A binder for this site on an HPt domain-containing protein from Burkholderiales has to cover a mostly helical surface where nonpolar side chains lie among charged ones. Burying the former pays, but shutting the latter away from water without a partner is costly. The structures and binding effects described here are computed estimates, and none has been tested at the bench.

Target sequence: MHYDPREALERIDNDTDLLAMLIKVFIKECPNYIGKLQTACDRQDLSALGDAAHNVKGASAAIGFEDCRSLAEELEVTCRQSGVKSISHFENSTARLIEILNTCETPLNDWAKKNRA

Starting nanobody: QVQLVESGGGLVQAGGSLRLSCAASGASGSLSVMTWFRQAPGKEREFVAAVIFRFDLTTYLPSVKGRFTISRDNAKNTVYLQMSSLKPEDTAVYYCGGDENYFSIIYKNPAYWGQGTQVTVSS

Predicted starting complex, target first:
């Protein structure tokens, strides 16, 4: 996994301490994001699943975590579309997003450590 | 609705101290983050300090780190900015912001704003 938050840094005048704090907040929220995604998926509640994905998309965008943002967007869009979708498609998409959330701590923290002032 | 009211601004000599307060009222229990911003004449609004309530995390603009301290009195629904070793460059209108969304500080656009309080540091 590669993390390059250049654009997010530009929005905050290259304040690397602020971005590092937001990364820490994101990591601490990951269990909550995962819990909501898993619960919505288990209940086959596509409205709740889409809302949970939307929240992860916004948080990921704010810190420039593009790999996570794009997976969350894909899931959100799928949940909002009408039409026939297999439950295994939503389960696979949700599992992919949960996996990145479960494994993001080390690469995100590595960036934060390298770029502290 | 949440209302934020700043106080504690004023005129101070360089090297001096001030404590700003931001009192939150209304539905303030929904807030997750409170932030101080400042804006000097002719300059863009600048992030100064934030506190994330759930994790008790704080962060500061690099130029104020070590001189300013943000703190929270949960019993009074109030956040403080203790400013020490003030410099003429710290002169600005200081604004308190609040939001339910932790990430609002990266966009400098919290859902709730106070009216601002003037801090003037003379040399």

Numbering runs sequentially along each chain and follows no antibody scheme. Mutations are always in the binder, and the residues they contact belong to the target. Each step builds on the running best and is compared with it.

The first step is Ile106Leu in CDR3, where isoleucine packs against the target's Ile12, Leu22 and Ala62. The calculation disfavors it. Leucine keeps these partners and adds Leu18, but the salt bridge from binder Lys108 to target Asp13 disappears, which may outweigh the gains. Ile106 stays.

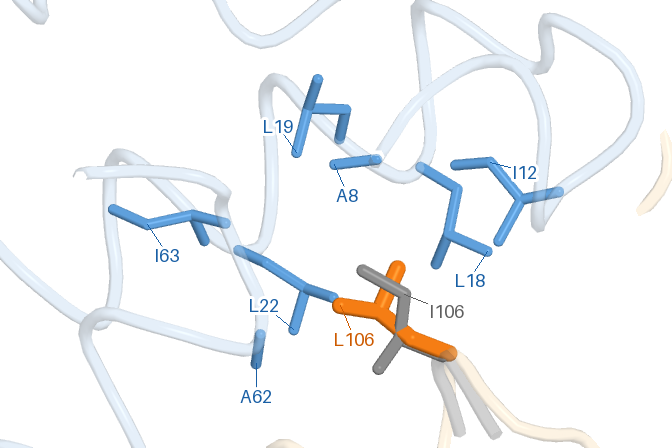
Ile106Leu, with the old side chain gray, the new one orange and target residues, including Ile12, Leu18, Leu22 and Ala62, blue. Here and below, any dashes link polar atoms that lie close in one sampled model; a bond that most other predictions lack is treated as absent in the text.

Ser32Arg in CDR1 comes with Ile105Val in CDR3. The serine has no lasting contact, and the isoleucine rests on Leu18. The predicted effect is positive, and the pair enters the running best. Val105 touches both Leu18 and Leu22, and binder Thr59 now reaches Leu18, while Arg32 finds no stable partner. The smaller side chain may allow closer seating, though neither mutation is tried alone.

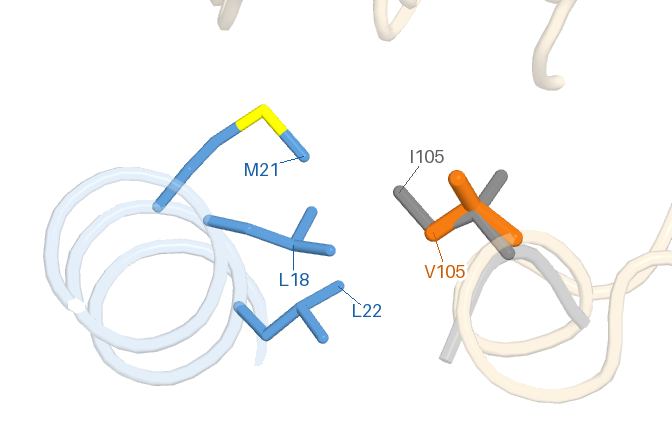
Ile105Val beside the target's Leu18, Met21 and Leu22.

Phe55Tyr alters a CDR2 ring lying against Val25 and Lys28. This is favored by the calculation and carried forward. Tyrosine packs against Lys28 and Glu29 and hydrogen-bonds to Glu29 and the Lys28 backbone. An aromatic ring with a polar tip plausibly suits this charged edge of the site.

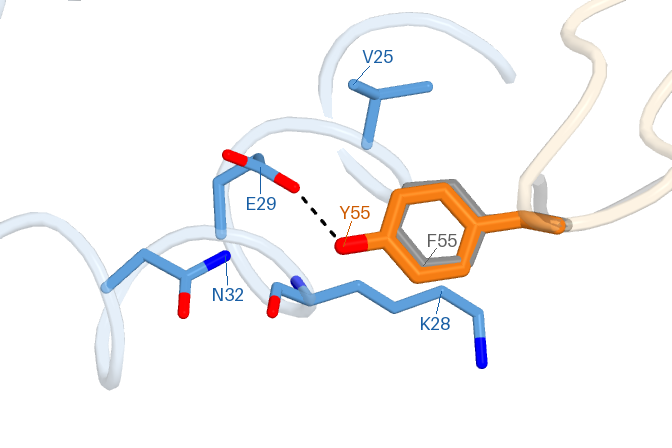
Phe55Tyr with the target's Val25, Lys28 and Glu29.

Ile52Val shortens a CDR2 side chain that contacts Met21 and Val25. The predicted effect is about neutral, so Ile52 remains. Valine reaches the same residues, suggesting that the extra carbon matters little.

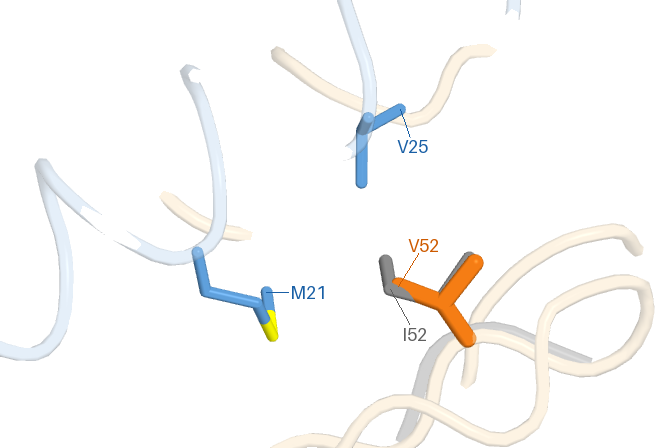
Ile52Val against the target's Met21 and Val25.

Next, Thr59Asn in CDR2 is paired with Tyr107Gly in CDR3. The threonine sits on Leu18 and Met21, while the tyrosine grazes Arg11 and Ala62. The calculation disfavors the pair, and it is dropped. Asn59 keeps the same neighbors, but Gly107 has no persistent contact. A more polar group on a nonpolar patch, or a looser loop, could be responsible.

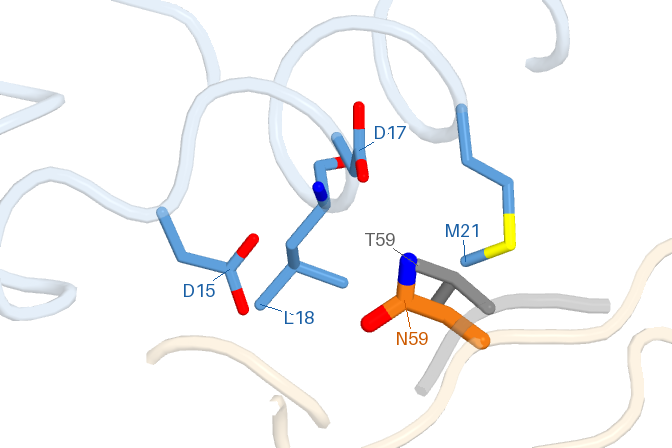
Thr59Asn near the target's Asp17, Leu18 and Met21.

Tyr55Ile and Phe103Lys replace the hydrogen-bonding tyrosine at Lys28 and Glu29 and a CDR3 ring nestled among Leu22, Val25, Phe26, Ala59, Ala62 and Ile63. The predicted effect is strongly negative, and neither is kept. The binder shifts, with Ile55 left packing on Val25 and Lys28 and Lys103 touching only Gly58. A charge is probably ill suited to the ring's nonpolar pocket, although the lost hydrogen bonds may also count.

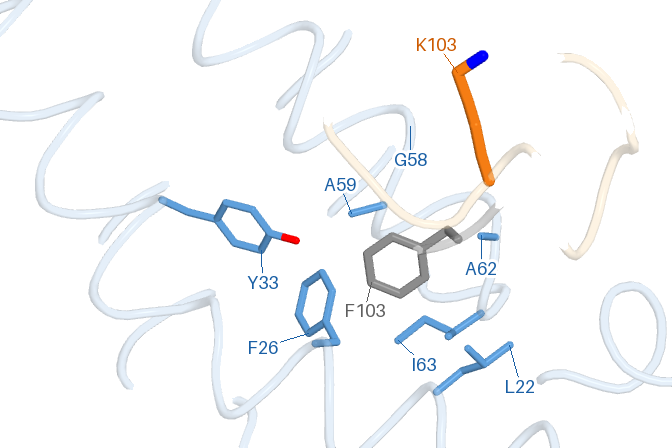
Phe103Lys with the target's Leu22, Phe26, Gly58, Ala59, Ala62 and Ile63.

Phe103Ile changes that same pocket residue, together with Ile106Met at the contact with Ile12, Leu22 and Ala62. The calculation favors this step, which becomes the running best. Ile103 touches just Gly58, Ala59 and Ala62, but Met106 extends its packing to Ala8 and Leu19 and forms a backbone hydrogen bond with Arg11. Binder Tyr102 also gains Leu22 and a hydrogen bond to target Tyr33. Methionine's flexible reach is a likely contributor, though it is not isolated.

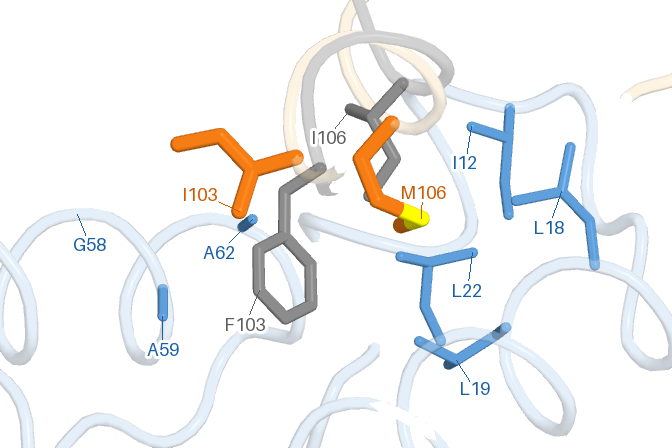
Ile106Met and Phe103Ile among the target's Ile12, Leu19, Leu22, Gly58, Ala59 and Ala62.

Leu57Phe affects a CDR2 residue lying across Met21, Lys24 and Lys28, and Tyr107Ile replaces the ring on Arg11 and Ala62. Strongly disfavored by the calculation, the pair is discarded. The model cannot place this binder with confidence, so there are no contacts to explain why.

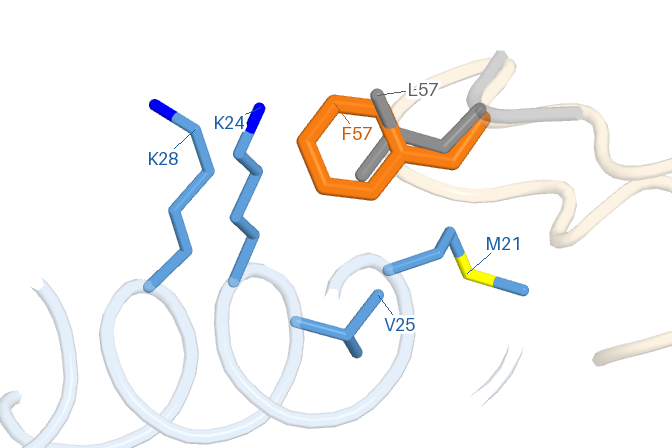
Leu57Phe with the target's Met21, Lys24, Val25 and Lys28.

Tyr102Val and Ile103Arg alter adjacent CDR3 positions. The tyrosine packs against Leu22, Val25 and Glu29 and bonds to target Tyr33, and the isoleucine contacts Gly58, Ala59 and Ala62. Here the predicted effect is negative, leaving the running best unchanged. Val102 only brushes Leu22 and Val25, while Arg103 hydrogen-bonds to target Asn55 and loses Ala62. The new polar contacts apparently do not repay the lost packing.

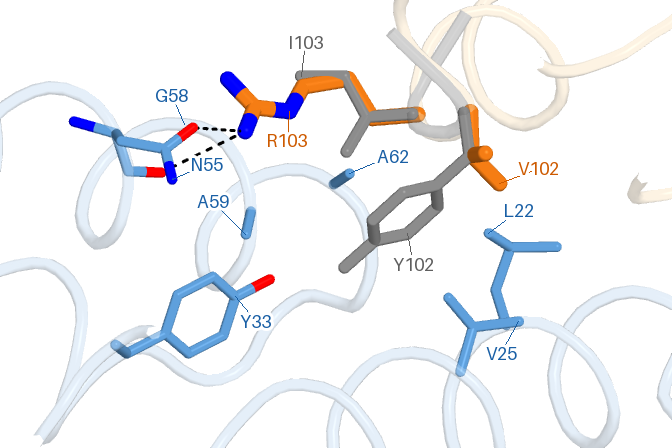
Ile103Arg and Tyr102Val with the target's Leu22, Val25, Tyr33, Asn55 and Ala59.

Tyr107Phe removes the hydroxyl from the ring against Arg11 and Ala62. The calculation disfavors it, so tyrosine stays. Phenylalanine keeps both contacts, yet binder Tyr102 loses Glu29, Val105 loses Leu22, and Met106 loses its bond to Arg11. The hydroxyl may help position the whole loop.

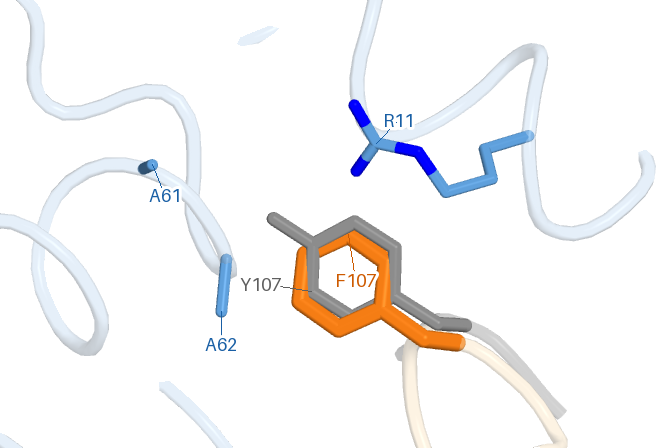
Tyr107Phe beside the target's Arg11, Ala61 and Ala62.

Arg54Lys changes a CDR2 residue salt-bridged to Glu29, while Tyr102Phe changes the ring that contacts Leu22, Val25, Glu29 and target Tyr33. Their predicted effect is negative, and both are set aside. Lysine preserves the salt bridge, but Phe102 retains only Leu22 and Val25, and the bond from binder Met106 to Arg11 goes. The missing hydroxyl is a plausible cause, though lysine may contribute.

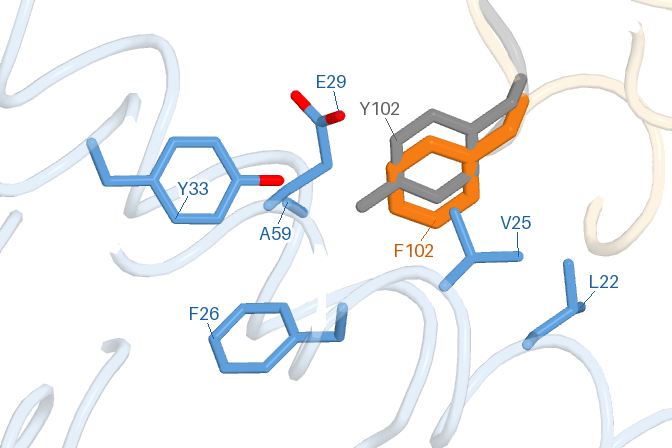
Tyr102Phe with the target's Leu22, Val25, Glu29 and Tyr33.

Ile103Leu, at the contact with Gly58, Ala59 and Ala62, is combined with Tyr107Phe, over Arg11 and Ala62. This is heavily disfavored by the calculation and not retained. Leu103 loses Gly58, Phe107 no longer holds on to the target, and the losses seen with Tyr107Phe alone recur. The larger penalty suggests that leucine adds a cost in this setting.

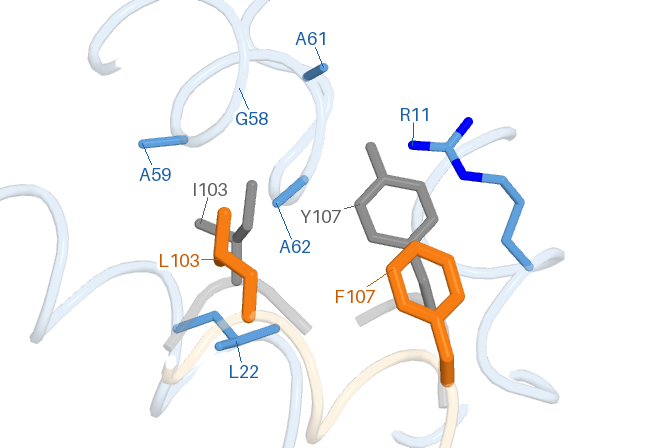
Ile103Leu and Tyr107Phe near the target's Arg11, Gly58, Ala59 and Ala62.

Val33Ile changes a CDR1 residue with no stable target contact, and Ile103Phe replaces the side chain on Gly58, Ala59 and Ala62. The predicted effect is positive, giving a new running best. Ile33 still makes no steady contact, whereas Phe103 again reaches Leu22, Phe26 and Ile63 along with both alanines. Fuller pocket filling probably offsets some lost CDR2 contacts, but an indirect role for Ile33 cannot be excluded.

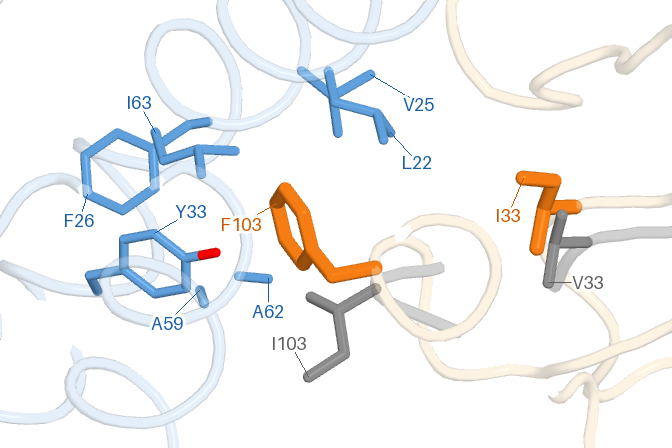
Ile103Phe and Val33Ile, with the target's Leu22, Phe26, Ala59, Ala62 and Ile63.

Thr58Ile alters a CDR2 residue that skims Met21. With it, Met106Thr shortens the side chain spanning Ala8, Ile12, Leu19, Leu22 and Ala62. The calculation disfavors the combination, which is dropped. Ile58 remains peripheral, and Thr106 keeps only Ile12 and Ala62, without the Arg11 bond. Threonine seems too short and polar for this recess.

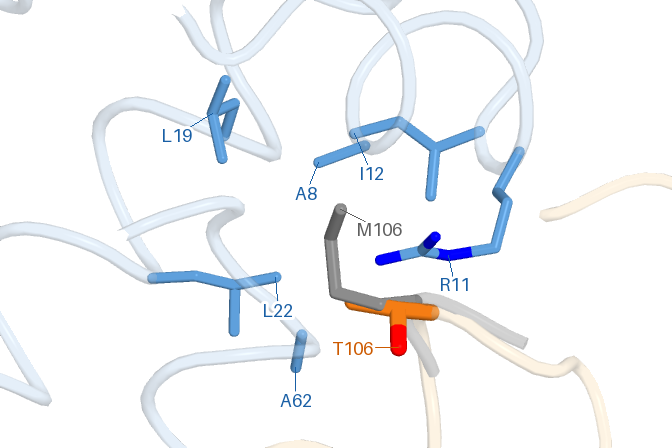
Met106Thr among the target's Ala8, Arg11, Ile12, Leu19, Leu22 and Ala62.

Tyr55Arg and Leu57Lys put positive charges where tyrosine meets Lys28 and Glu29 and leucine meets Met21 and Lys24. A large negative effect is predicted, and the running best stands. The binder moves, leaving Arg55 without a steady partner and Lys57 salt-bridged to Asp15 and packed on Leu18 and Met21. Repulsion from the target's lysines may drive the displacement.

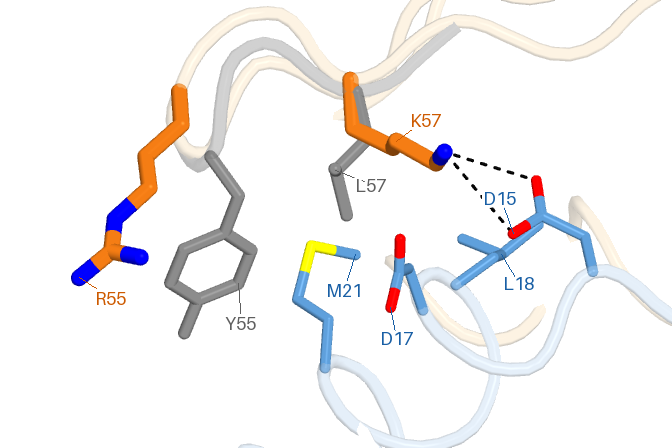
Leu57Lys and Tyr55Arg, with the old binder overlaid on the new pose, near the target's Asp15, Asp17, Leu18 and Met21.

Leu57Thr and Thr59Ile change the CDR2 residues that flank Met21 and also touch Lys24 and Leu18, respectively. The calculation strongly disfavors them, and neither is adopted. Thr57 loses Lys24, and although Ile59 keeps its partners, binder Ile52 comes off Met21 and Val25. Redistributing bulk may tilt the loop away from the helix.

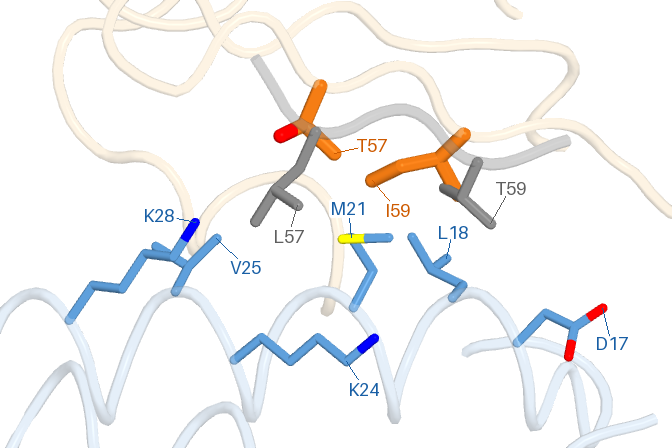
Thr59Ile and Leu57Thr along the target's Leu18, Met21, Lys24 and Val25.

Glu100Ser, at a CDR3 position without lasting contacts, accompanies Met106Thr in the recess running from Ala8 to Leu22 and Ala62. The predicted effect is sharply negative, so both are rejected. Ser100 gains no partner, and Thr106 again holds only Ile12 and Ala62. The contacts do not explain why this pairing fares worse than the earlier one with Thr106.

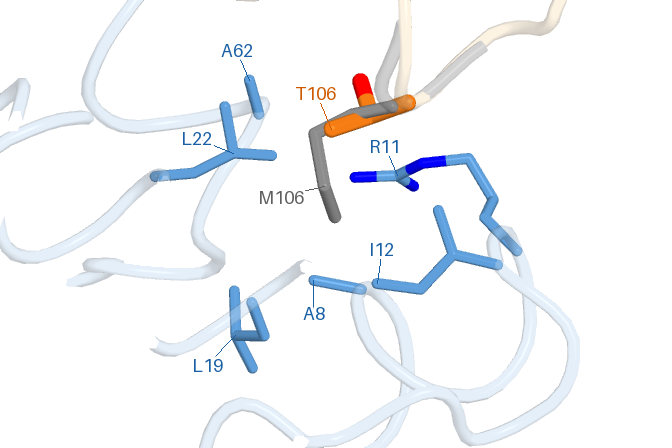
Met106Thr with the target's Ala8, Ile12, Leu19, Leu22 and Ala62.

Tyr102Pro and Tyr107Ala remove the CDR3 rings resting on Val25 and Glu29 and on Arg11 and Ala62. The pair is strongly disfavored by the calculation and left out. Pro102 scarcely reaches Leu22 and Val25, Ala107 has no stable contact, and binder Met106 loses its Arg11 bond. New salt bridges from binder Arg32 and Arg54 to Glu29 apparently cannot compensate for the lost packing.

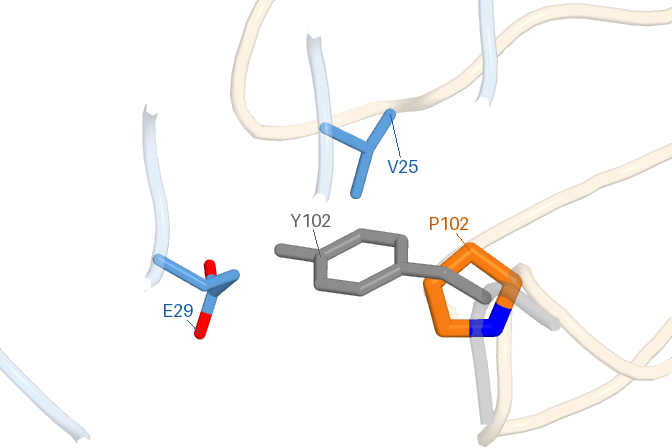
Tyr102Pro beside the target's Val25 and Glu29.

The best design overall carries Ser32Arg, Val33Ile, Phe55Tyr, Ile105Val and Ile106Met. The calculation favors it over the start by a wide margin and models its interface with confidence.

Final sequence: QVQLVESGGGLVQAGGSLRLSCAASGASGSLRIMTWFRQAPGKEREFVAAVIFRYDLTTYLPSVKGRFTISRDNAKNTVYLQMSSLKPEDTAVYYCGGDENYFSVMYKNPAYWGQGTQVTVSS

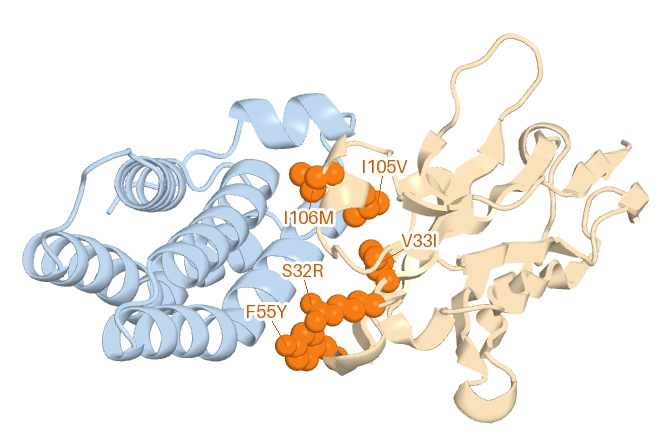
The final complex, with the target pale blue, the binder pale orange and side chains that differ from the start as orange spheres.

For this target, the predictions favor a nonpolar CDR3 core: phenylalanine at binder position 103 in the pocket by target Leu22, Phe26 and Ile63, a long, flexible methionine at 106 reaching Ala8 and Leu19, and compact valine at 105 over Leu18. Binder Ile52 (or valine), Leu57 and Thr59 cover target Met21. At the polar rim, tyrosine is preferred at binder positions 55, 102 and 107, while binder Lys65 and Lys108 pair with target Asp17 and Asp13. Though most of the evidence comes from paired mutations, the predictions argue against positive charge at binder positions 103, 55 and 57, against shortening 106, and against stripping the rim tyrosines of their rings or hydroxyls.